# Designing a nanobody against Virulence-associated protein I

A glutamate projects from a helix of Virulence-associated protein I from Desulfovibrio, placing a negative charge beside a stretch of hydrophobic side chains. This is the site the starting nanobody covers.

Target sequence: MIAIHPGEILREEYMAPLGLTASTLALELRIIASRVHEIINEKRGISVDTALRLAKFFETDLNLWVNLQAQYEADSMDAQKQTDMERIVPYSMLQQARAVR

Starting nanobody sequence: EVQLVESGGGVVQPGRSLRLSCAASGFYFSFRNMHWVRQAPGKGLEWIGNIQYDGTTNYNPSLKSLVTISRDDSTNTLYLQMNSLRAEDTAIYYCARQLPPLRGSYSPDNFDYWGKGTLVTVSS

In silico complex, binder last:
Amino acid sequence: MIAIHPGEILREEYMAPLGLTASTLALELRIIASRVHEIINEKRGISVDTALRLAKFFETDLNLWVNLQAQYEADSMDAQKQTDMERIVPYSMLQQARAVR
Amino acid sequence: EVQLVESGGGVVQPGRSLRLSCAASGFYFSFRNMHWVRQAPGKGLEWIGNIQYDGTTNYNPSLKSLVTISRDDSTNTLYLQMNSLRAEDTAIYYCARQLPPLRGSYSPDNFDYWGKGTLVTVSS
Repeated sequence: MIAIHPGEILREEYMAPLGLTASTLALELRIIASRVHEIINEKRGISVDTALRLAKFFETDLNLWVNLQAQYEADSMDAQKQTDMERIVPYSMLQQARAVR
Repeated sequence: EVQLVESGGGVVQPGRSLRLSCAASGFYFSFRNMHWVRQAPGKGLEWIGNIQYDGTTNYNPSLKSLVTISRDDSTNTLYLQMNSLRAEDTAIYYCARQLPPLRGSYSPDNFDYWGKGTLVTVSS
């Protein structure tokens, strides 16, 4: 499995060990319960706003949640986009090619 | 199923070094804080130190010059390097996984899974 939704980490590694429900977590984060439900059901990503609230409540740094979301988006890109990105020439290679011409 | 399996224990001469391993499975190891704890014969638990998900380490001040904790997230393995071993370092060494919050207390009450331990005996 190459794409891990941040909701899986929140659900399995944070909420479950502490016995936290979606409703309880939403109350503590001061957000509506449907936002937490959608995240842990992997229907919604973690916004910066949600990441800040999670970092405060679980006493993590912000980058834990932000990087999880960013990595998930990178890992879940469709094949056409991945192929397009592989065509990008690194700047140093572009400089090298121009020098030979 | 969560598992923590320590290895690398055994009989070692005073003054030598030893590296213990803890193999983790059944959870996302790279997102958890991990701890080493030891128990000498007839004594209570002694916290050795931890390594956080981001690689930050904290040590029991009485042991900090003698031990190093590291992790390899690609192999889900936690390590304890011990140097200049003495007879008083004879103990069962346990690895343990910390409950959230991740910056919480280093109390054993906050560890939700423990390995079975590996015995280190320092004897001439």

Numbering is sequential along each chain, with no antibody scheme. The glutamate is target Glu13, which meets CDR1, the first of the nanobody's three binding loops. CDR2 lies near target Asp61 and Leu64, while CDR3 reaches from target Pro17 to Glu59. Every structure and binding effect here is computed rather than measured.

Each mutant is made from, and compared with, the working design: the best so far, initially the starting nanobody.

## 1. F31V

Problem: What happens when F31V trades an aromatic ring in CDR1 for a small, branched side chain?

Solution: The mutation is predicted to be beneficial. Phe31 packs against target Ile9 and Leu68. Valine keeps Ile9, exchanges Leu68 for Glu13 and Leu64, and adds a backbone hydrogen bond to target Tyr14. Binder Tyr53 also gains packing against target Asp61, so the smaller residue may let the nanobody settle closer. F31V is carried forward.

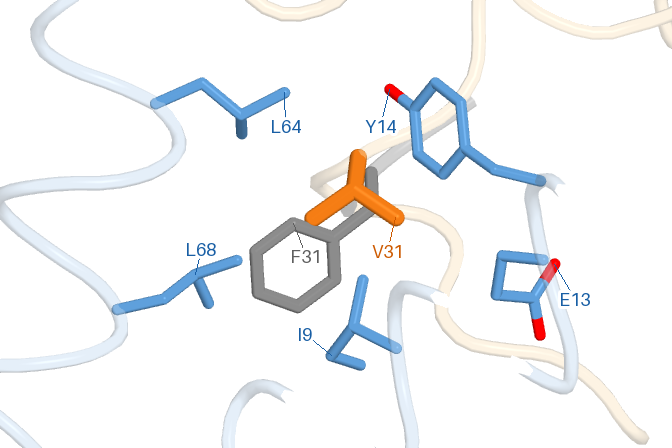
F31V, with the old side chain in gray, the new one in orange, and target Ile9, Glu13, Tyr14, Leu64 and Leu68 in blue. Here and below, any dashes link polar atoms that lie close in one sampled model; the text counts only contacts that most of the models share.

## 2. R32W+P101Y

Problem: R32W+P101Y places aromatic rings in CDR1 and CDR3. How does this mutant fare?

Solution: A large loss is predicted. Arg32 forms a salt bridge with target Glu13, and Pro101 grazes target Phe58 and Glu59. The mutant cannot be placed reliably on the target, so its contacts are unknown. Lost charge pairing and added bulk are both plausible causes.

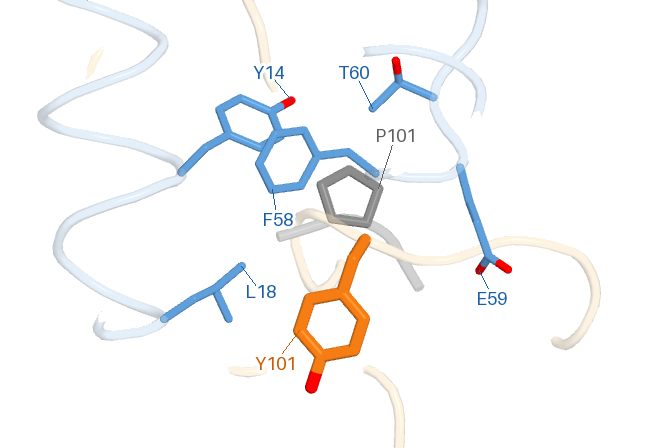
P101Y with target Tyr14, Leu18, Phe58, Glu59 and Thr60.

## 3. Y28K+L99V

Problem: What follows from Y28K+L99V, which adds a positive charge to CDR1 and shortens a CDR3 side chain?

Solution: The pair is predicted to be strongly deleterious. Tyr28 lies against target Ile4, Glu8, Ile9 and Glu13 and hydrogen-bonds to Glu8, while Leu99 covers target Pro17 and Leu18. No dependable binding arrangement emerges for the mutant. Lysine complements glutamate in charge but may replace a flat ring poorly, and valine may lack leucine's reach.

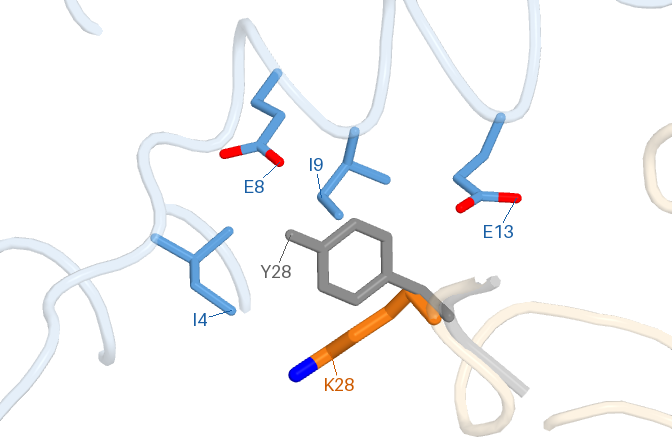
Y28K with target Ile4, Glu8, Ile9 and Glu13.

## 4. Y28H+S107D

Problem: Y28H+S107D gives CDR1 a smaller ring and CDR3 an acidic group. What is the effect?

Solution: The prediction is neutral, and neither mutation is kept. His28 loses tyrosine's packing against target Glu8 but preserves the hydrogen bond to it, the backbone bond to Glu13, and contact with Ile4, Ile9 and Glu13. A smaller polar ring apparently suffices. Binder position 107 makes no lasting target contact as either residue.

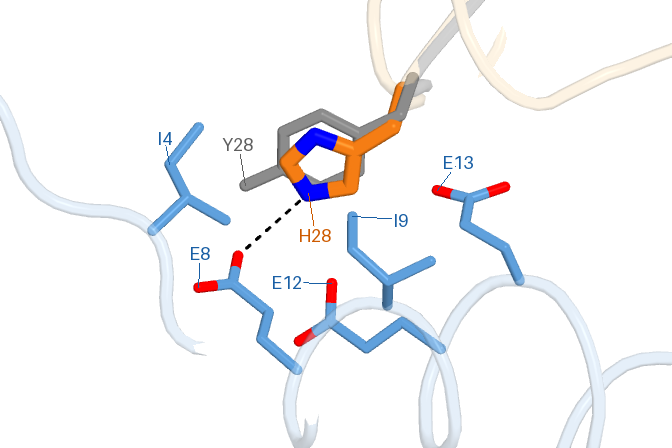
Y28H with target Ile4, Glu8, Ile9, Glu12 and Glu13.

## 5. Y28I+Y53W

Problem: How does the design respond when Y28I+Y53W replaces tyrosines in CDR1 and CDR2?

Solution: It suffers a large predicted loss, with no trustworthy model of the complex. Isoleucine cannot reproduce the side-chain hydrogen bond from Tyr28 to target Glu8. Tyr53 bonds to the backbone of target Asp61 and rests against Asp61 and Leu64, a geometry that tryptophan may not match. Either mutation could be responsible.

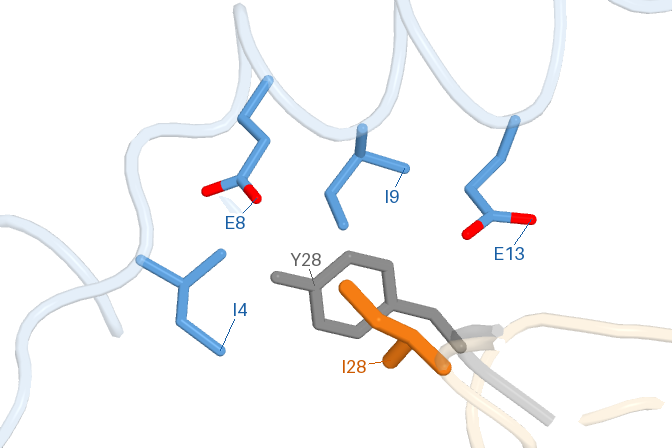
Y28I with target Ile4, Glu8, Ile9 and Glu13.

## 6. L99Y+R103N

Problem: Within CDR3, L99Y+R103N enlarges one side chain and removes another's charge. What results?

Solution: This mutant is predicted to be strongly deleterious. In the working design, Leu99 meets target Pro17 and Leu18, and Arg103 makes a backbone hydrogen bond to target Glu59. The mutant's placement is too uncertain to assign contacts. Tyrosine may crowd the hydrophobic patch, or asparagine may forfeit attraction to the acidic loop.

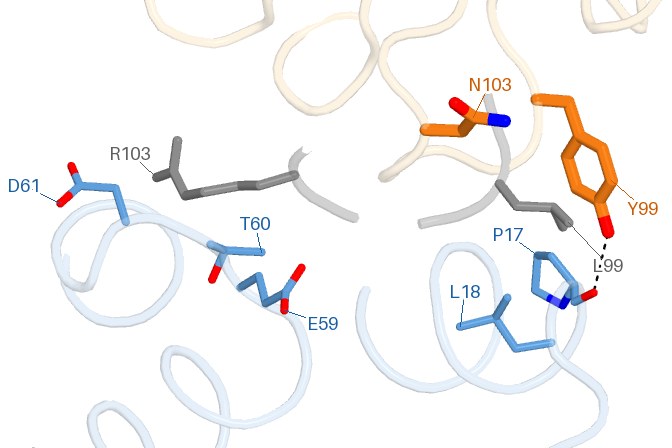
L99Y+R103N with target Pro17, Leu18, Glu59, Thr60 and Asp61.

## 7. F27H

Problem: What does F27H do by making a CDR1 ring more polar?

Solution: It brings a predicted loss. Both rings only brush target Glu13. Elsewhere, binder Arg97 gains a salt bridge to Glu13, while binder Tyr53 loses its packing against target Asp61. The direct contacts do not explain the result, though phenylalanine may help support the loop's shape.

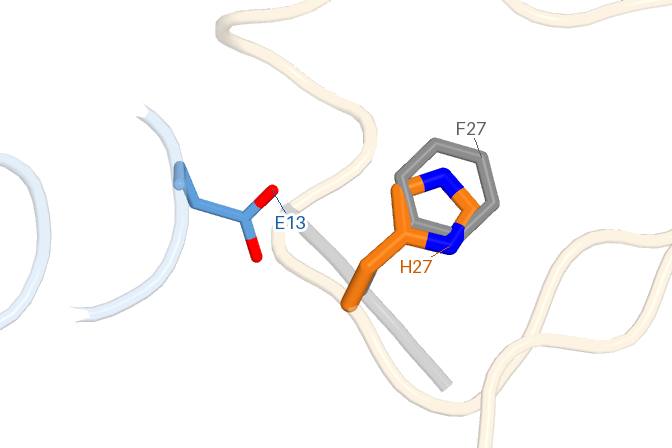
F27H with target Glu13.

## 8. F29L+Q52W

Problem: F29L+Q52W removes an aromatic side chain from CDR1 and adds one to CDR2. How does it compare?

Solution: The predicted loss is large. Neither Phe29 nor Gln52 contacts the target consistently, yet the mutant has no reliable bound position. Contacts offer no explanation, but altered packing within the nanobody might displace neighbors that do reach the target.

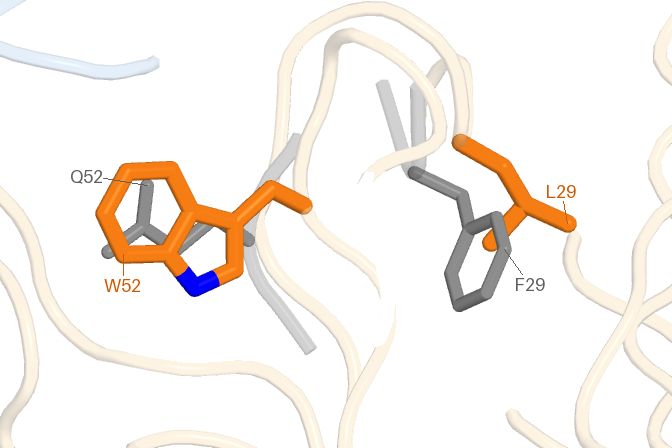
F29L+Q52W, with no target residue close enough to be drawn.

## 9. R103K

Problem: What comes of R103K, an exchange of one positive side chain for another in CDR3?

Solution: The exchange is predicted to be neutral, so the working design stands. Lys103 retains the backbone hydrogen bond to target Glu59 and adds packing against it. Either basic residue appears to suit this acidic loop.

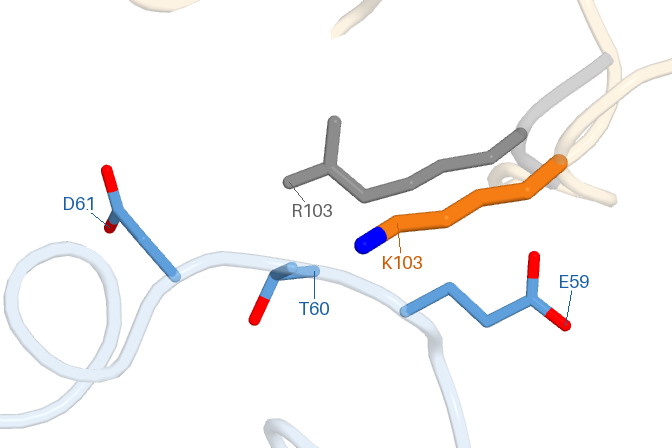
R103K with target Glu59, Thr60 and Asp61.

## 10. P101G+R103K

Problem: P101G+R103K combines that lysine with a nearby glycine in CDR3. What happens?

Solution: A gain is predicted, and both mutations join the working design. Gly101, like proline, only skims target Phe58 and Glu59. Lys103 packs against Glu59 without the earlier backbone bond, and binder Pro100 gains contact with target Pro17. Because R103K alone is neutral, the glycine probably makes the difference, alone or together with lysine, perhaps by letting the loop relax.

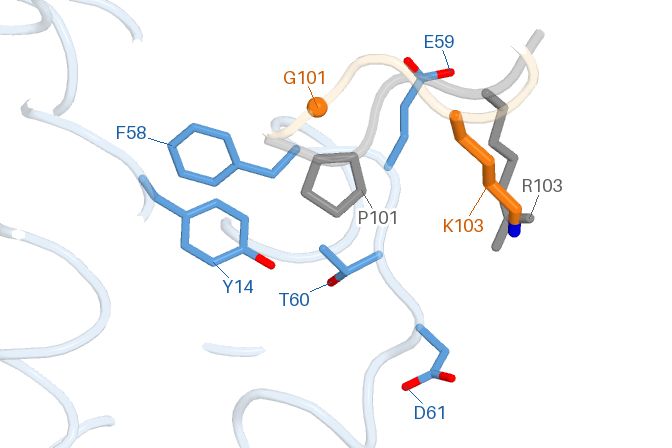
P101G+R103K with target Tyr14, Phe58, Glu59, Thr60 and Asp61.

## 11. Y28F+R32S

Problem: What is the effect of Y28F+R32S, which removes a ring hydroxyl and a positive charge from CDR1?

Solution: Together they are predicted to be strongly deleterious. Phe28 preserves tyrosine's packing and backbone bond but loses the hydrogen bond to target Glu8. Ser32 scarcely reaches target Glu13, giving up arginine's packing and salt bridge. Binder Arg97 now pairs with Glu13, and a like-charge approach between binder Asp54 and target Asp61 disappears, but these changes apparently cannot compensate.

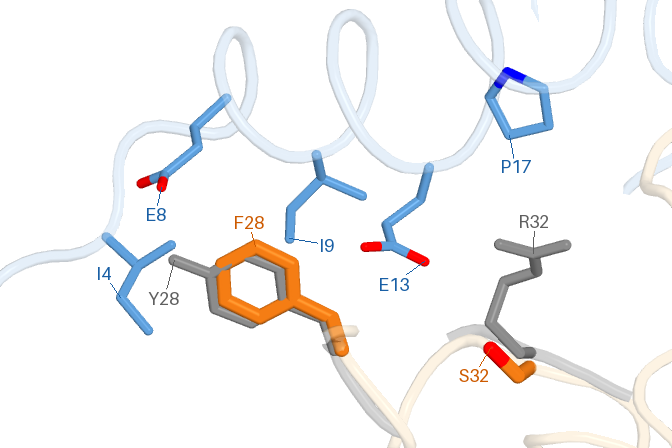
Y28F+R32S with target Ile4, Glu8, Ile9, Glu13 and Pro17.

## 12. V31F+G101L

Problem: V31F+G101L returns phenylalanine to CDR1 and puts leucine in CDR3. How does the mutant fare?

Solution: The result is a large predicted loss. Phe31 touches target Ile9, Leu64 and Leu68 but lacks valine's Glu13 contact and backbone bond to Tyr14. Leu101 meets target Leu18 instead of skimming Phe58 and Glu59. Binder Asp54 again escapes the like charge of target Asp61. The outcome fits a preference for small residues at binder positions 31 and 101, without separating their effects.

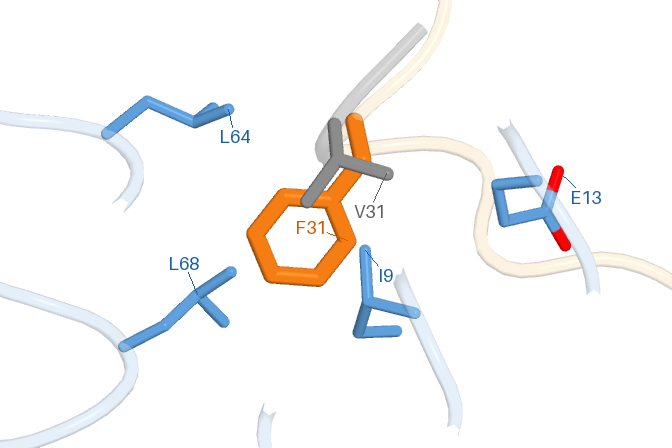
V31F with target Ile9, Glu13, Leu64 and Leu68.

## 13. R97K

Problem: What happens when R97K swaps arginine for lysine at the base of CDR3?

Solution: Although it conserves charge, the swap is predicted to be strongly deleterious. Arg97 has only marginal contact with target Glu13, and Lys97 has no persistent target contact. So small a difference hardly explains the outcome. Arginine's broad guanidinium group may help organize the loops.

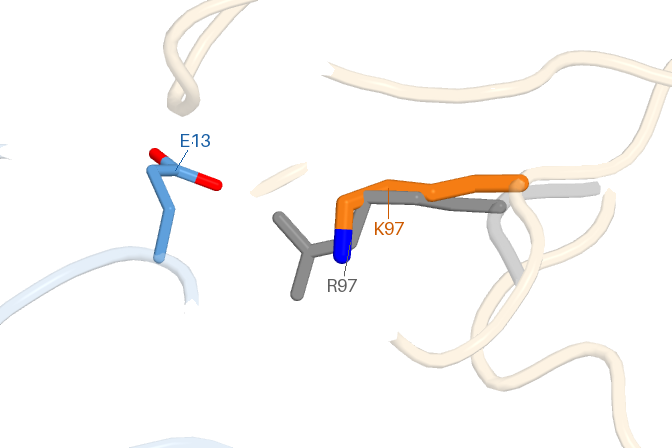
R97K with target Glu13.

## 14. Y28H+S30Q

Problem: Y28H+S30Q brings histidine and a longer polar side chain into CDR1. What is the outcome?

Solution: The pair is predicted to be beneficial and is carried forward. His28 keeps tyrosine's packing and hydrogen bonds and adds a side-chain bond to target Glu13. Gln30 lightly touches target Ile4, whereas serine has no stable contact. Y28H also appears in neutral mutant 4, so glutamine or the altered CDR3 may assist it, and neither mutation earns the credit alone.

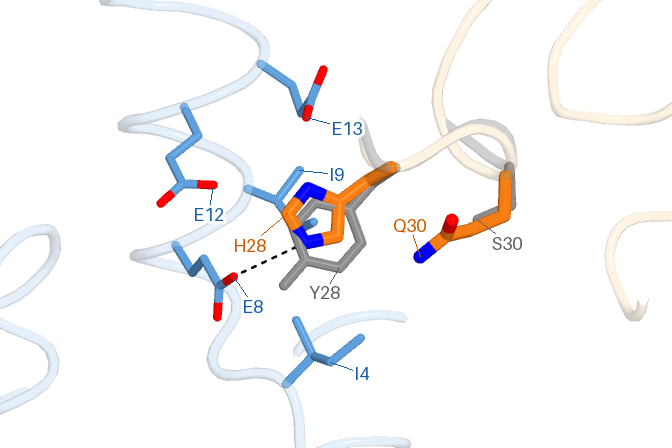
Y28H+S30Q with target Ile4, Glu8, Ile9, Glu12 and Glu13.

## 15. L102F

Problem: How does L102F, which enlarges a hydrophobic side chain in CDR3, affect the design?

Solution: Neither gain nor loss is predicted, and leucine stays. In the working design, Leu102 has no sustained contact with the target, and Phe102 merely grazes target Phe58 and Glu59. The ring probably buries too little surface to matter.

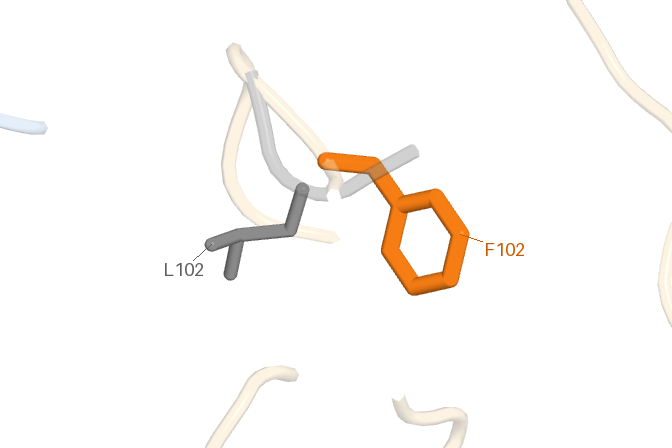
L102F, with no target residue near enough to be drawn.

## 16. R32K+P100Y

Problem: What results from R32K+P100Y, which changes a basic group in CDR1 and replaces a CDR3 proline?

Solution: A large loss is predicted. Lys32 still packs against target Glu13 but bonds to its backbone instead of forming the salt bridge. Pro100 fits against target Tyr14, Pro17 and Leu18, whereas Tyr100 meets Leu18 and Glu59.

The effects spread: binder Val31 loses target Leu64, binder Lys103 loses target Glu59, and binder Tyr53 moves its hydrogen bond from the backbone of target Asp61 to that of Leu64. Binder Arg97 and Leu99 gain contacts with target Glu13 and Leu18, respectively. The whole interface seems to shift, and either mutation could be the cause.

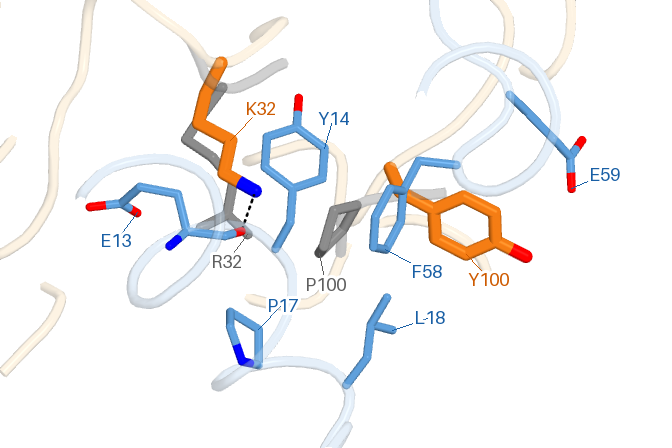
R32K+P100Y with target Glu13, Tyr14, Pro17, Leu18, Phe58 and Glu59.

## 17. Q98M

Problem: Q98M replaces a polar CDR3 side chain with a nonpolar one of similar length. What changes?

Solution: The mutation is predicted to be neutral and is not adopted. Neither glutamine nor methionine engages the target steadily, which probably leaves polarity with little influence here.

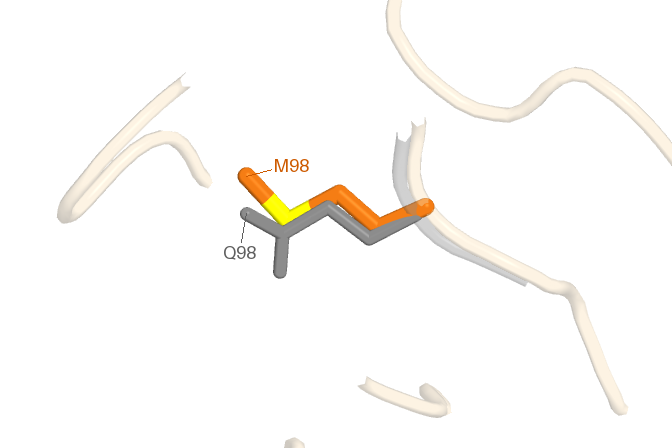
Q98M, with no target residue close enough to be drawn.

## 18. R32S

Problem: What does R32S in CDR1 do on its own?

Solution: It is predicted to be deleterious, so arginine stays. Ser32 keeps only a glancing contact with target Glu13, losing the packing and salt bridge. Binder Arg97 forms its own bridge to Glu13, apparently an inadequate substitute. The loss is smaller than with Y28F+R32S, suggesting that Y28F also costs something, although the two mutants come from different working designs.

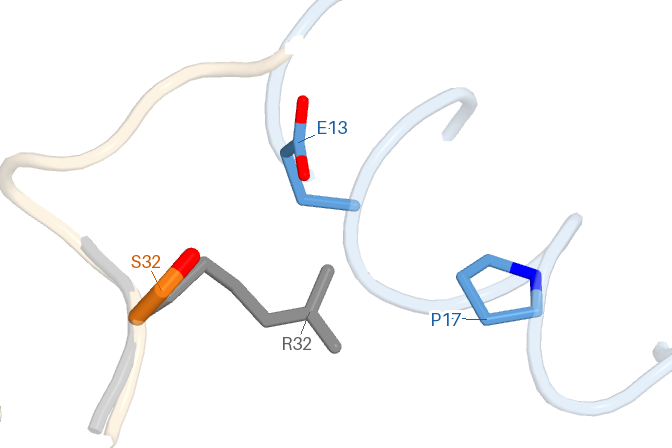
R32S with target Glu13 and Pro17.

## The resulting design

The best design overall is mutant 14, which carries Y28H+S30Q+F31V+P101G+R103K. It shows a large predicted gain over the starting nanobody, and its interface is modelled with moderate confidence.

Final sequence: EVQLVESGGGVVQPGRSLRLSCAASGFHFQVRNMHWVRQAPGKGLEWIGNIQYDGTTNYNPSLKSLVTISRDDSTNTLYLQMNSLRAEDTAIYYCARQLPGLKGSYSPDNFDYWGKGTLVTVSS

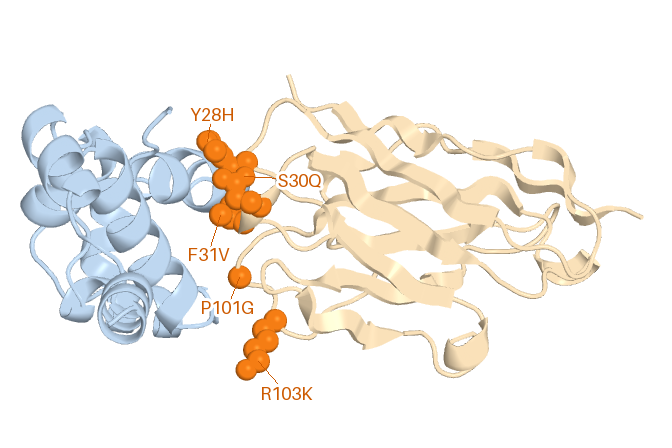
The whole final complex, with the target in pale blue, the binder in pale orange, and side chains that differ from the start as orange spheres.

## What this target wants from a binder

The predictions favor a CDR1 built around target Glu13. Binder position 28 suits a ring that can hydrogen-bond, histidine or tyrosine, covering target Ile4 and Ile9 while bonding to Glu8. Position 31 favors compact valine against target Ile9, Glu13 and Leu64, and position 32 favors arginine for its salt bridge to Glu13.

In the other loops, the favored design keeps Tyr53 bonded to the backbone of target Asp61, Pro100 against target Tyr14, Pro17 and Leu18, and a basic residue at 103 beside target Glu59. Flexible glycine is preferred at binder position 101, at least alongside Lys103.

The predictions argue against serine at binder position 32 and phenylalanine at 31. Bulky replacements at 53 and 99 to 101 also look risky, though that evidence comes only from paired mutations. Residues with little target contact are not automatically free to change: binder positions 98, 102 and 107 tolerate the substitutions tried, but the predictions favor keeping Phe27, Arg97 and, as a pair, Phe29 and Gln52.